Fitting a minibinder to the surface of PdxT

A protein surface that mixes aromatic and aliphatic side chains with charged groups and exposed backbone poses a double problem: a binder has to cover the greasy parts without taking water away from polar groups that are left with no partner. Such was the site on PdxT, a subunit of pyridoxal 5'-phosphate synthase from Exiguobacterium sibiricum. Every structure and binding effect described here came from computation rather than experiment.

The target sequence: MVIGILGVQGAVREHQEMLHLLGVKTMIVKSSADLDGIDGLIFPGGESTTIRRLIDRYGLLDVLRRQADTLPMFGTCAGMILLASELTEGPSHLGAIPMTVRRNAFGRQIDSFETSLNVEGAGQDIEAVFIRAPFVEQVGEGVRVLAAIGIAAVVVETDLHLACSFHPELTSDRRLHDYFIQKIRRRTAVSV

The starting minibinder, 64 residues long: SLDQFRNLPKLSPEQRVEKIQEAYPGMSLEEIIETIKEEIENTDDKEEAFALYALLFLVEELAQ

Here is the predicted structure of the unmutated complex.
Amino acid sequence: MVIGILGVQGAVREHQEMLHLLGVKTMIVKSSADLDGIDGLIFPGGESTTIRRLIDRYGLLDVLRRQADTLPMFGTCAGMILLASELTEGPSHLGAIPMTVRRNAFGRQIDSFETSLNVEGAGQDIEAVFIRAPFVEQVGEGVRVLAAIGIAAVVVETDLHLACSFHPELTSDRRLHDYFIQKIRRRTAVSV
Amino acid sequence: SLDQFRNLPKLSPEQRVEKIQEAYPGMSLEEIIETIKEEIENTDDKEEAFALYALLFLVEELAQ
Repeated sequence: MVIGILGVQGAVREHQEMLHLLGVKTMIVKSSADLDGIDGLIFPGGESTTIRRLIDRYGLLDVLRRQADTLPMFGTCAGMILLASELTEGPSHLGAIPMTVRRNAFGRQIDSFETSLNVEGAGQDIEAVFIRAPFVEQVGEGVRVLAAIGIAAVVVETDLHLACSFHPELTSDRRLHDYFIQKIRRRTAVSV
Repeated sequence: SLDQFRNLPKLSPEQRVEKIQEAYPGMSLEEIIETIKEEIENTDDKEEAFALYALLFLVEELAQ
């Protein structure tokens, strides 16, 4: 199994280290040719507008949109924004998950925090680091909410994709990355 | 935690208004907004504040 990590900005190394501890090979994706032979793709956290500009500069938008129909994708923090079909402000990017995401600037008081979340199917007391985190305001057809804080859905999935508001890669808790790996494996096993 | 609102992302706008008004009985959306702002000012819990801000944004959108 080879998992690509979009290598245009953000916490690429942290995702690689997490996946290597789980026994999974990784590839840094910077071009369309780098998508060949990967079994899943992670969109790391960072600044979503900057990540989108780099996707456009490298000519990746159309190929990533096509790949979203078949390639399992996992977006963390800004990666959640990239996968959303709708944003509360501004145009969407990949539109892979039918959901409305709100970028949040809550002010200085709650700019960042850490908490424990029970994530359905992944485990209890999962370590979650929120840094200017987005959240899912509305879900569409085929979207399952795996964790929420009040009205804010913070972990969601479809049959193919996974997204979270927070940074699992900034912790030692591997369970959400493992959930994504098992999601890829379950899909491959059913197809055979 | 605001557990009573866990299912709001799946609800229609009309169902959301009903659910929110059930949680704040006898209040207009404008009164609910001011109550949530006070709750934000009075909490030291960042997770609670995150949930309250998410609710505030939703109620503000519905009041327009």

The binder laid its third helix across the site, with Phe50 among the target's Phe106, Phe113, Phe130 and Phe135, and Glu61 in a salt bridge with target Arg102. A loop near its N-terminus ran past target Gln138, Val139 and Ile151. Throughout, residues numbered above 100 are the target's and the rest are the binder's. Each mutant was made from, and compared with, the best design so far, called the template.

The predicted binding call for E47V was a slight gain. Glu47, in helix 3, had rested against target Phe113, Thr115 and Ile149 and hydrogen-bonded to the threonine. Valine gave up that bond but still touched Phe113 and Thr115. A small hydrophobic group probably suited these largely nonpolar surroundings better than a carboxylate, which is costly to dehydrate. This mutant became the template.

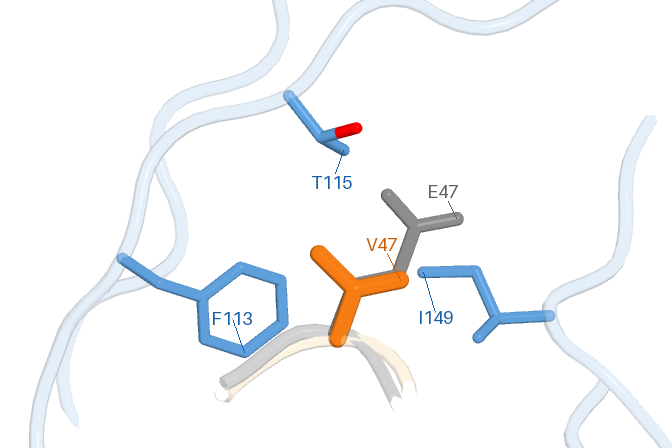
E47V, with the old side chain in gray, the new one in orange, and target Phe113, Thr115 and Ile149 in blue. Here and below, any dashes link polar atoms that lie close in one sampled model; the text counts only contacts that most of the models share.

Once F57Y was made, the modelled interaction stayed about as strong as in the template. Either ring, projecting from helix 3, lay against target Arg102, Ala105 and Phe106, and tyrosine added a hydrogen bond to the Ala105 backbone. A new hydrogen bond often only replaces one to water, which may explain the tie. The edit was not kept.

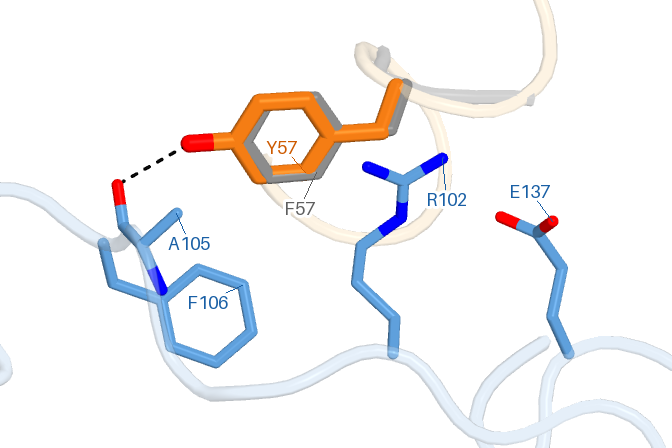
F57Y beside target Arg102, Ala105, Phe106 and Glu137.

The R16L+Y53H+F57D mutant was predicted to bind worse and was dropped. In helix 1, Leu16 lost the arginine's hydrogen bond to the target's Glu137 backbone. In helix 3, His53 and Asp57 made a hydrogen bond and a salt bridge with target Arg108, but both positions lost contact with Phe106, as did binder Phe50. The polar gains apparently did not repay the lost packing, although no single edit could be blamed.

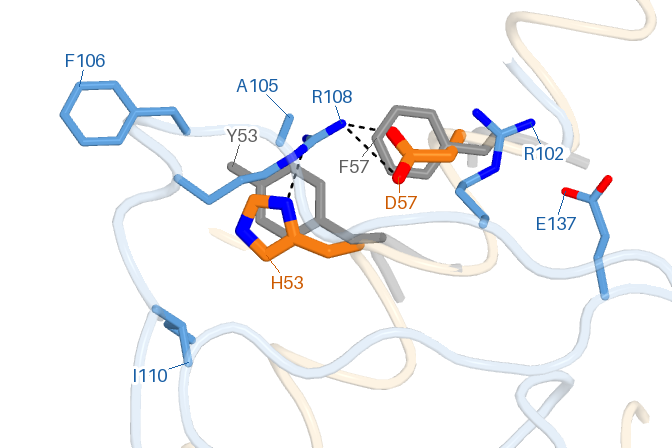
F57D and Y53H with target Arg102, Phe106, Arg108 and Ile110.

In silico, the affinity of P9Y+L58V improved slightly over the template. Tyr9, in the N-terminal loop, retained proline's backbone hydrogen bond with target Val139, added another to Gln138, and spread its ring over Val139, Val145 and Ala153. In helix 3, Val58 leaned on target Glu137 where leucine had touched Ile151. Covering more hydrophobic surface was a plausible benefit, but either edit could have contributed. Both were carried forward.

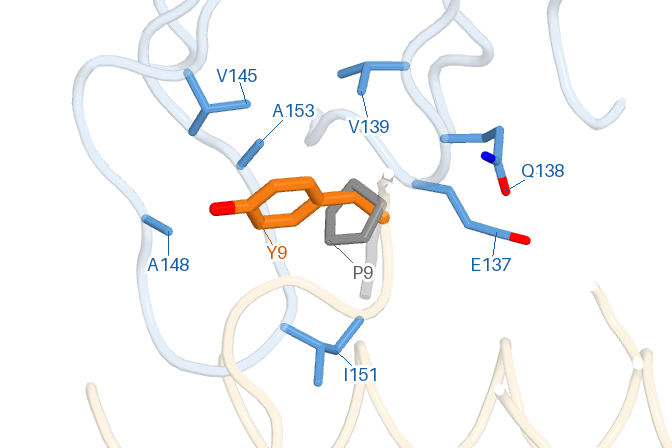
P9Y among target Gln138, Val139, Val145 and Ala153.

On this new template, the computed call for F57Y was essentially no change. Tyr57 again reached the backbone of target Ala105, but it lacked the contact with Phe135 that Phe57 now made. Gain and loss may have cancelled, and phenylalanine stayed.

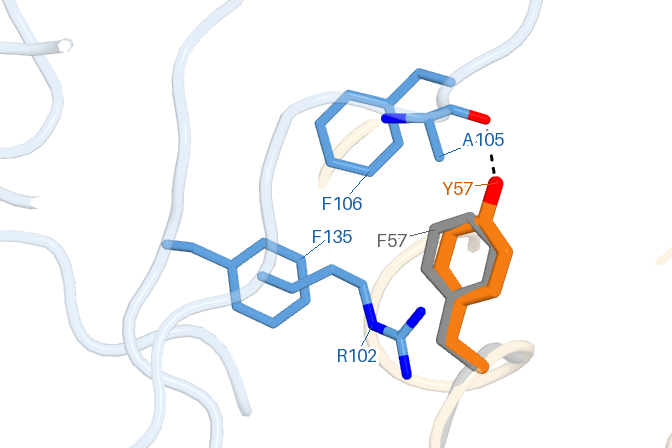
F57Y with target Arg102, Ala105, Phe106 and Phe135.

Once R6Q+Y9F+E61Y was introduced, the predicted interaction was undermined. Loop position 6 only grazed target Gly150 with either residue. Phe9 still covered hydrophobic surface but lost the backbone hydrogen bond to target Gln138. Near the end of helix 3, Tyr61 found no lasting partner in place of glutamate's salt bridge to Arg102. That bridge was a reasonable suspect, though the edits were not separated, and none was kept.

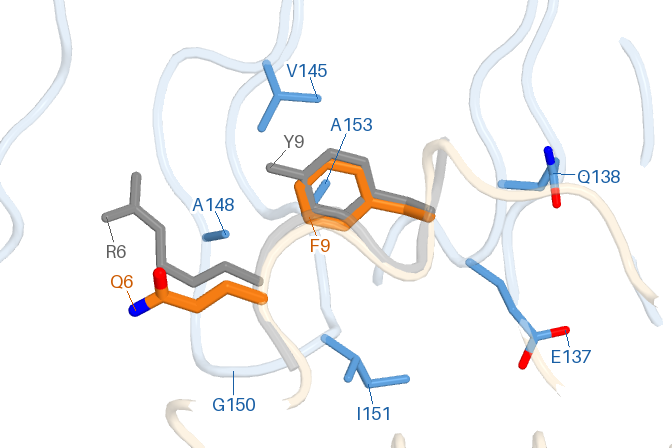
Y9F and R6Q near target Gln138, Val145, Gly150 and Ile151.

The Q15E+F57Y mutant brought neither gain nor loss in predicted binding. Position 15, in helix 1, had no stable contact with the target as either glutamine or glutamate. Tyr57 repeated its exchange of the Phe135 contact for a hydrogen bond to Ala105, and the template stood.

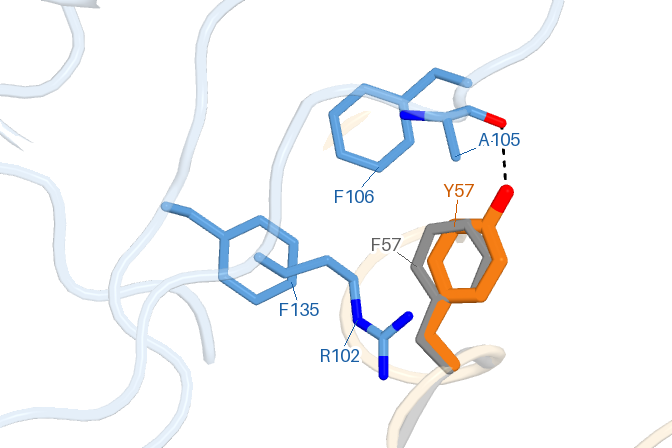
F57Y against target Arg102, Ala105, Phe106 and Phe135.

In silico, the affinity of K10S+A51G+F57Y improved over the template. Loop residue Ser10, like the lysine before it, only brushed target Gln138 and Val139. Gly51, in helix 3, lacked the methyl group that had rested on Ile149, and Tyr57 made its familiar bond to Ala105. These contacts did not readily explain the gain. Since F57Y alone had been neutral, the other edits or the combination presumably mattered. All three entered the template.

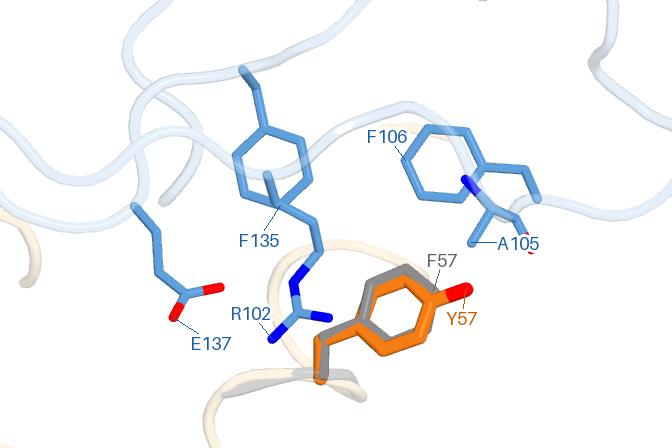
F57Y surrounded by target Arg102, Ala105, Phe106, Phe135 and Glu137.

The predicted binding call for T43L was no change. Thr43, in the loop before helix 3, had scarcely reached target Gln109, and leucine made no lasting contact. The added hydrophobic surface seemed to have nothing to cover, and threonine was retained.

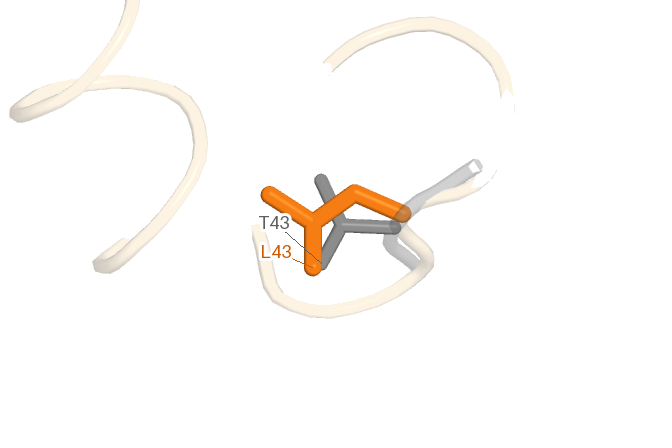
T43L, with no target residue close enough to be drawn.

Once Y9P+Y57F was made, the modelled interaction was severely weakened. Both edits restored starting residues. Pro9 kept the backbone pairing with target Val139 but left Val145 and Ala153 uncovered, while Phe57 kept its packing but lost the bond to Ala105. The earlier ties at position 57 pointed toward Tyr9, yet its arrival had come with only a slight gain, so the value of either tyrosine may have depended on the surrounding sequence. Both stayed in the template.

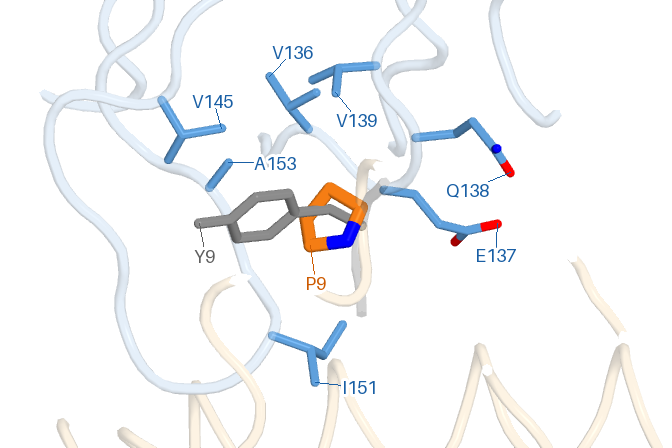
Y9P beside target Gln138, Val139, Val145 and Ala153.

The S10N mutant was expected to bind about as well as the template. Asparagine, like serine, merely skimmed target Gln138 and Val139, suggesting that either small, neutral polar residue could serve in this loop. Serine was kept.

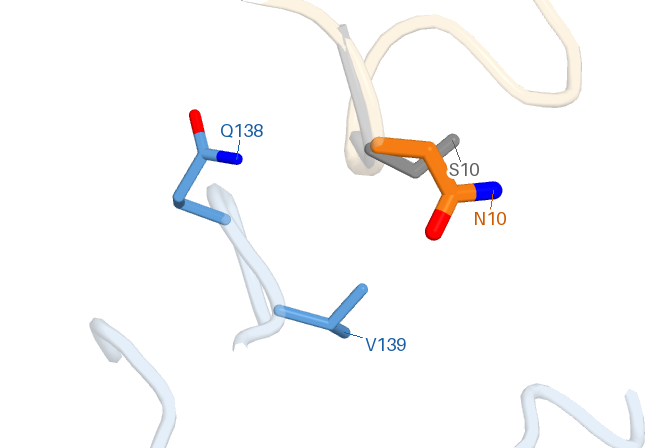
S10N near target Gln138 and Val139.

In silico, the affinity of V58L declined relative to the template. Both side chains touched target Glu137 and Ile151, but with leucine the binder's Glu61, about one helical turn away, lost its salt bridge to Arg102. The larger residue may have shifted how this end of the helix sat. This single reversal supported a contribution from Val58, which remained.

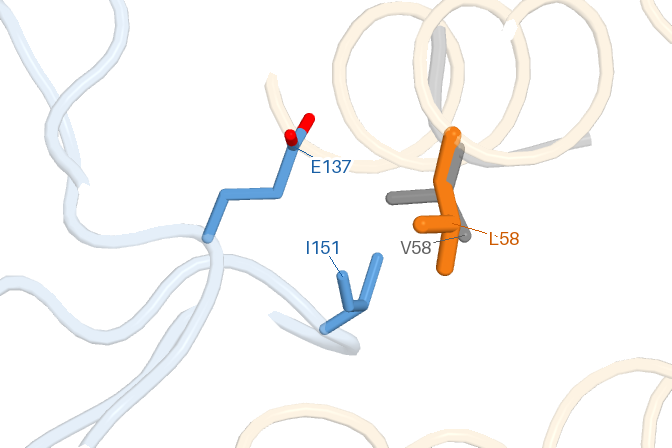
V58L with target Glu137 and Ile151.

The computed call for I40Q was no appreciable change in binding. Ile40, in helix 2, had hydrogen-bonded through its backbone to target Gln109, whereas glutamine bonded to Arg108 and lay against it. Meanwhile binder Lys46 and Tyr53 lost touch with target Ile110. Contacts seemed to have been traded rather than added, and the edit was set aside.

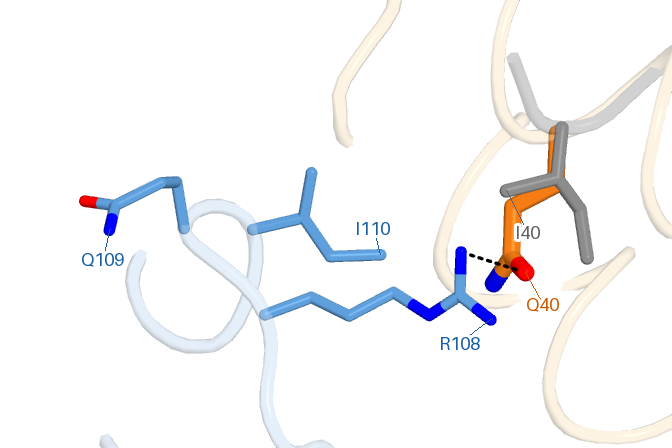
I40Q beside target Arg108, Gln109 and Ile110.

Once S10K was made, the predicted interaction was weakened. Lysine made only the same glancing contact with target Gln138 and Val139, so direct contacts offered no explanation. With serine and asparagine performing alike, lysine's length or positive charge may have been the liability. Ser10 stayed, and the result suggested that it had contributed to the earlier triple mutant's gain.

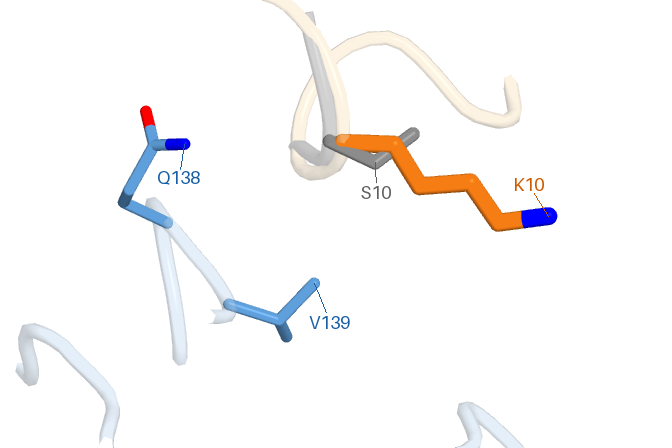
S10K next to target Gln138 and Val139.

The Y53T mutant was predicted to bind neither better nor worse. Tyr53 had covered target Phe106 and Ile110, while the smaller threonine reached only Phe106. An aromatic ring thus appeared dispensable at this position of helix 3, at least while the Phe106 contact survived. The template kept tyrosine.

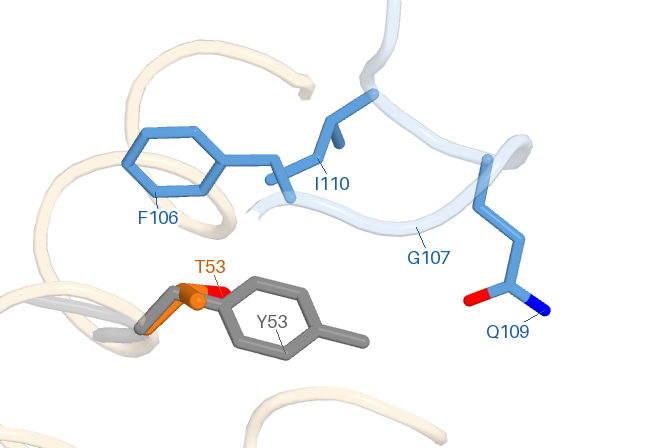
Y53T with target Phe106, Gly107, Gln109 and Ile110.

In silico, the affinity of A49I was on par with the template. Alanine in helix 3 already touched target Ile110, and isoleucine did the same, while binder Tyr53 moved from Ile110 to Gln109. The extra bulk may simply have displaced a neighbour, and it was not adopted.

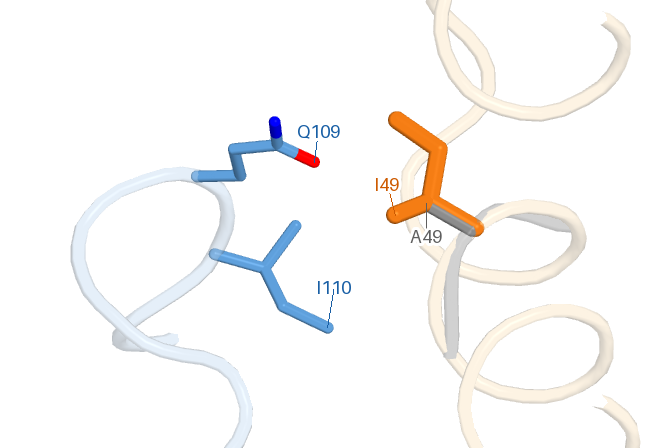
A49I near target Gln109 and Ile110.

The predicted binding call for N7G was a gain. Neither residue at this loop position had a steady contact with the target, but binder Tyr9 now also reached target Ala148 and Ile151, and Leu55 settled against Ile151. Glycine allows backbone angles that other residues resist, so it may have let the loop fit more closely. The edit was kept.

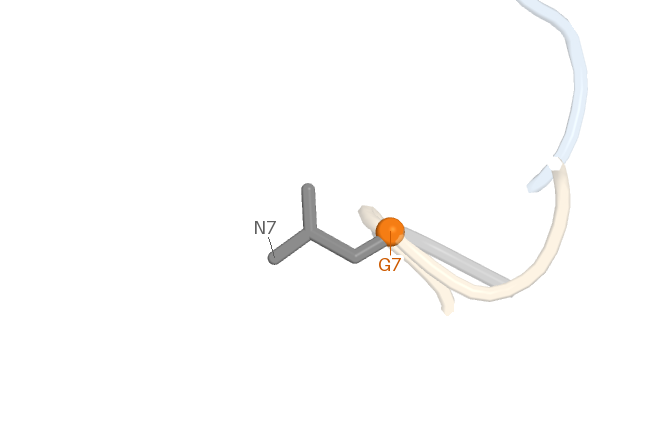
N7G, with no target residue near enough to be shown.

The best design overall carried N7G+P9Y+K10S+E47V+A51G+F57Y+L58V. It was predicted to bind far better than the starting design, and its interface was modelled with confidence.

Its sequence: SLDQFRGLYSLSPEQRVEKIQEAYPGMSLEEIIETIKEEIENTDDKVEAFGLYALLYVVEELAQ

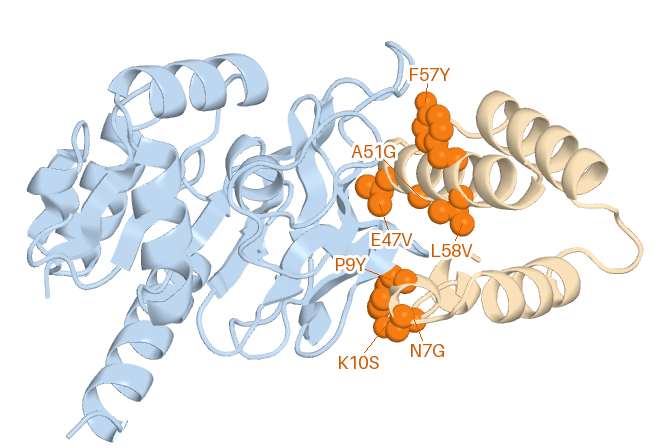
The whole final complex, with the target in pale blue, the binder in pale orange, and side chains that differ from the start as orange spheres.

Taken together, the predictions favored a largely hydrophobic face on helix 3, supported by the N-terminal loop. Phe50, never itself edited, occupied the target's phenylalanine cluster. Around it, the models slightly preferred valine to glutamate at 47, beside target Phe113, and preferred valine to the larger leucine at 58. Position 53 accepted tyrosine or threonine against Phe106. Tyr57 supplied a ring and a hydrogen bond to the target's backbone, although it, like Gly51, was favored only as part of a combination. Glu61 paired with target Arg102 at the end of the helix.

In the loop, the favored arrangement was tyrosine at 9, covering target Val145, Ala148, Ile151 and Ala153 while its backbone paired with Val139, together with glycine at 7 and a small, neutral polar residue at 10. The predictions argued against lysine at 10, leucine at 58 and, most strongly, removing Tyr9 and Tyr57 together. Less directly, they warned against uncovering target Phe106 or breaking the salt bridge to Arg102. Extra hydrophobic bulk at 43 or 49 and a new polar contact at 40 brought no expected benefit.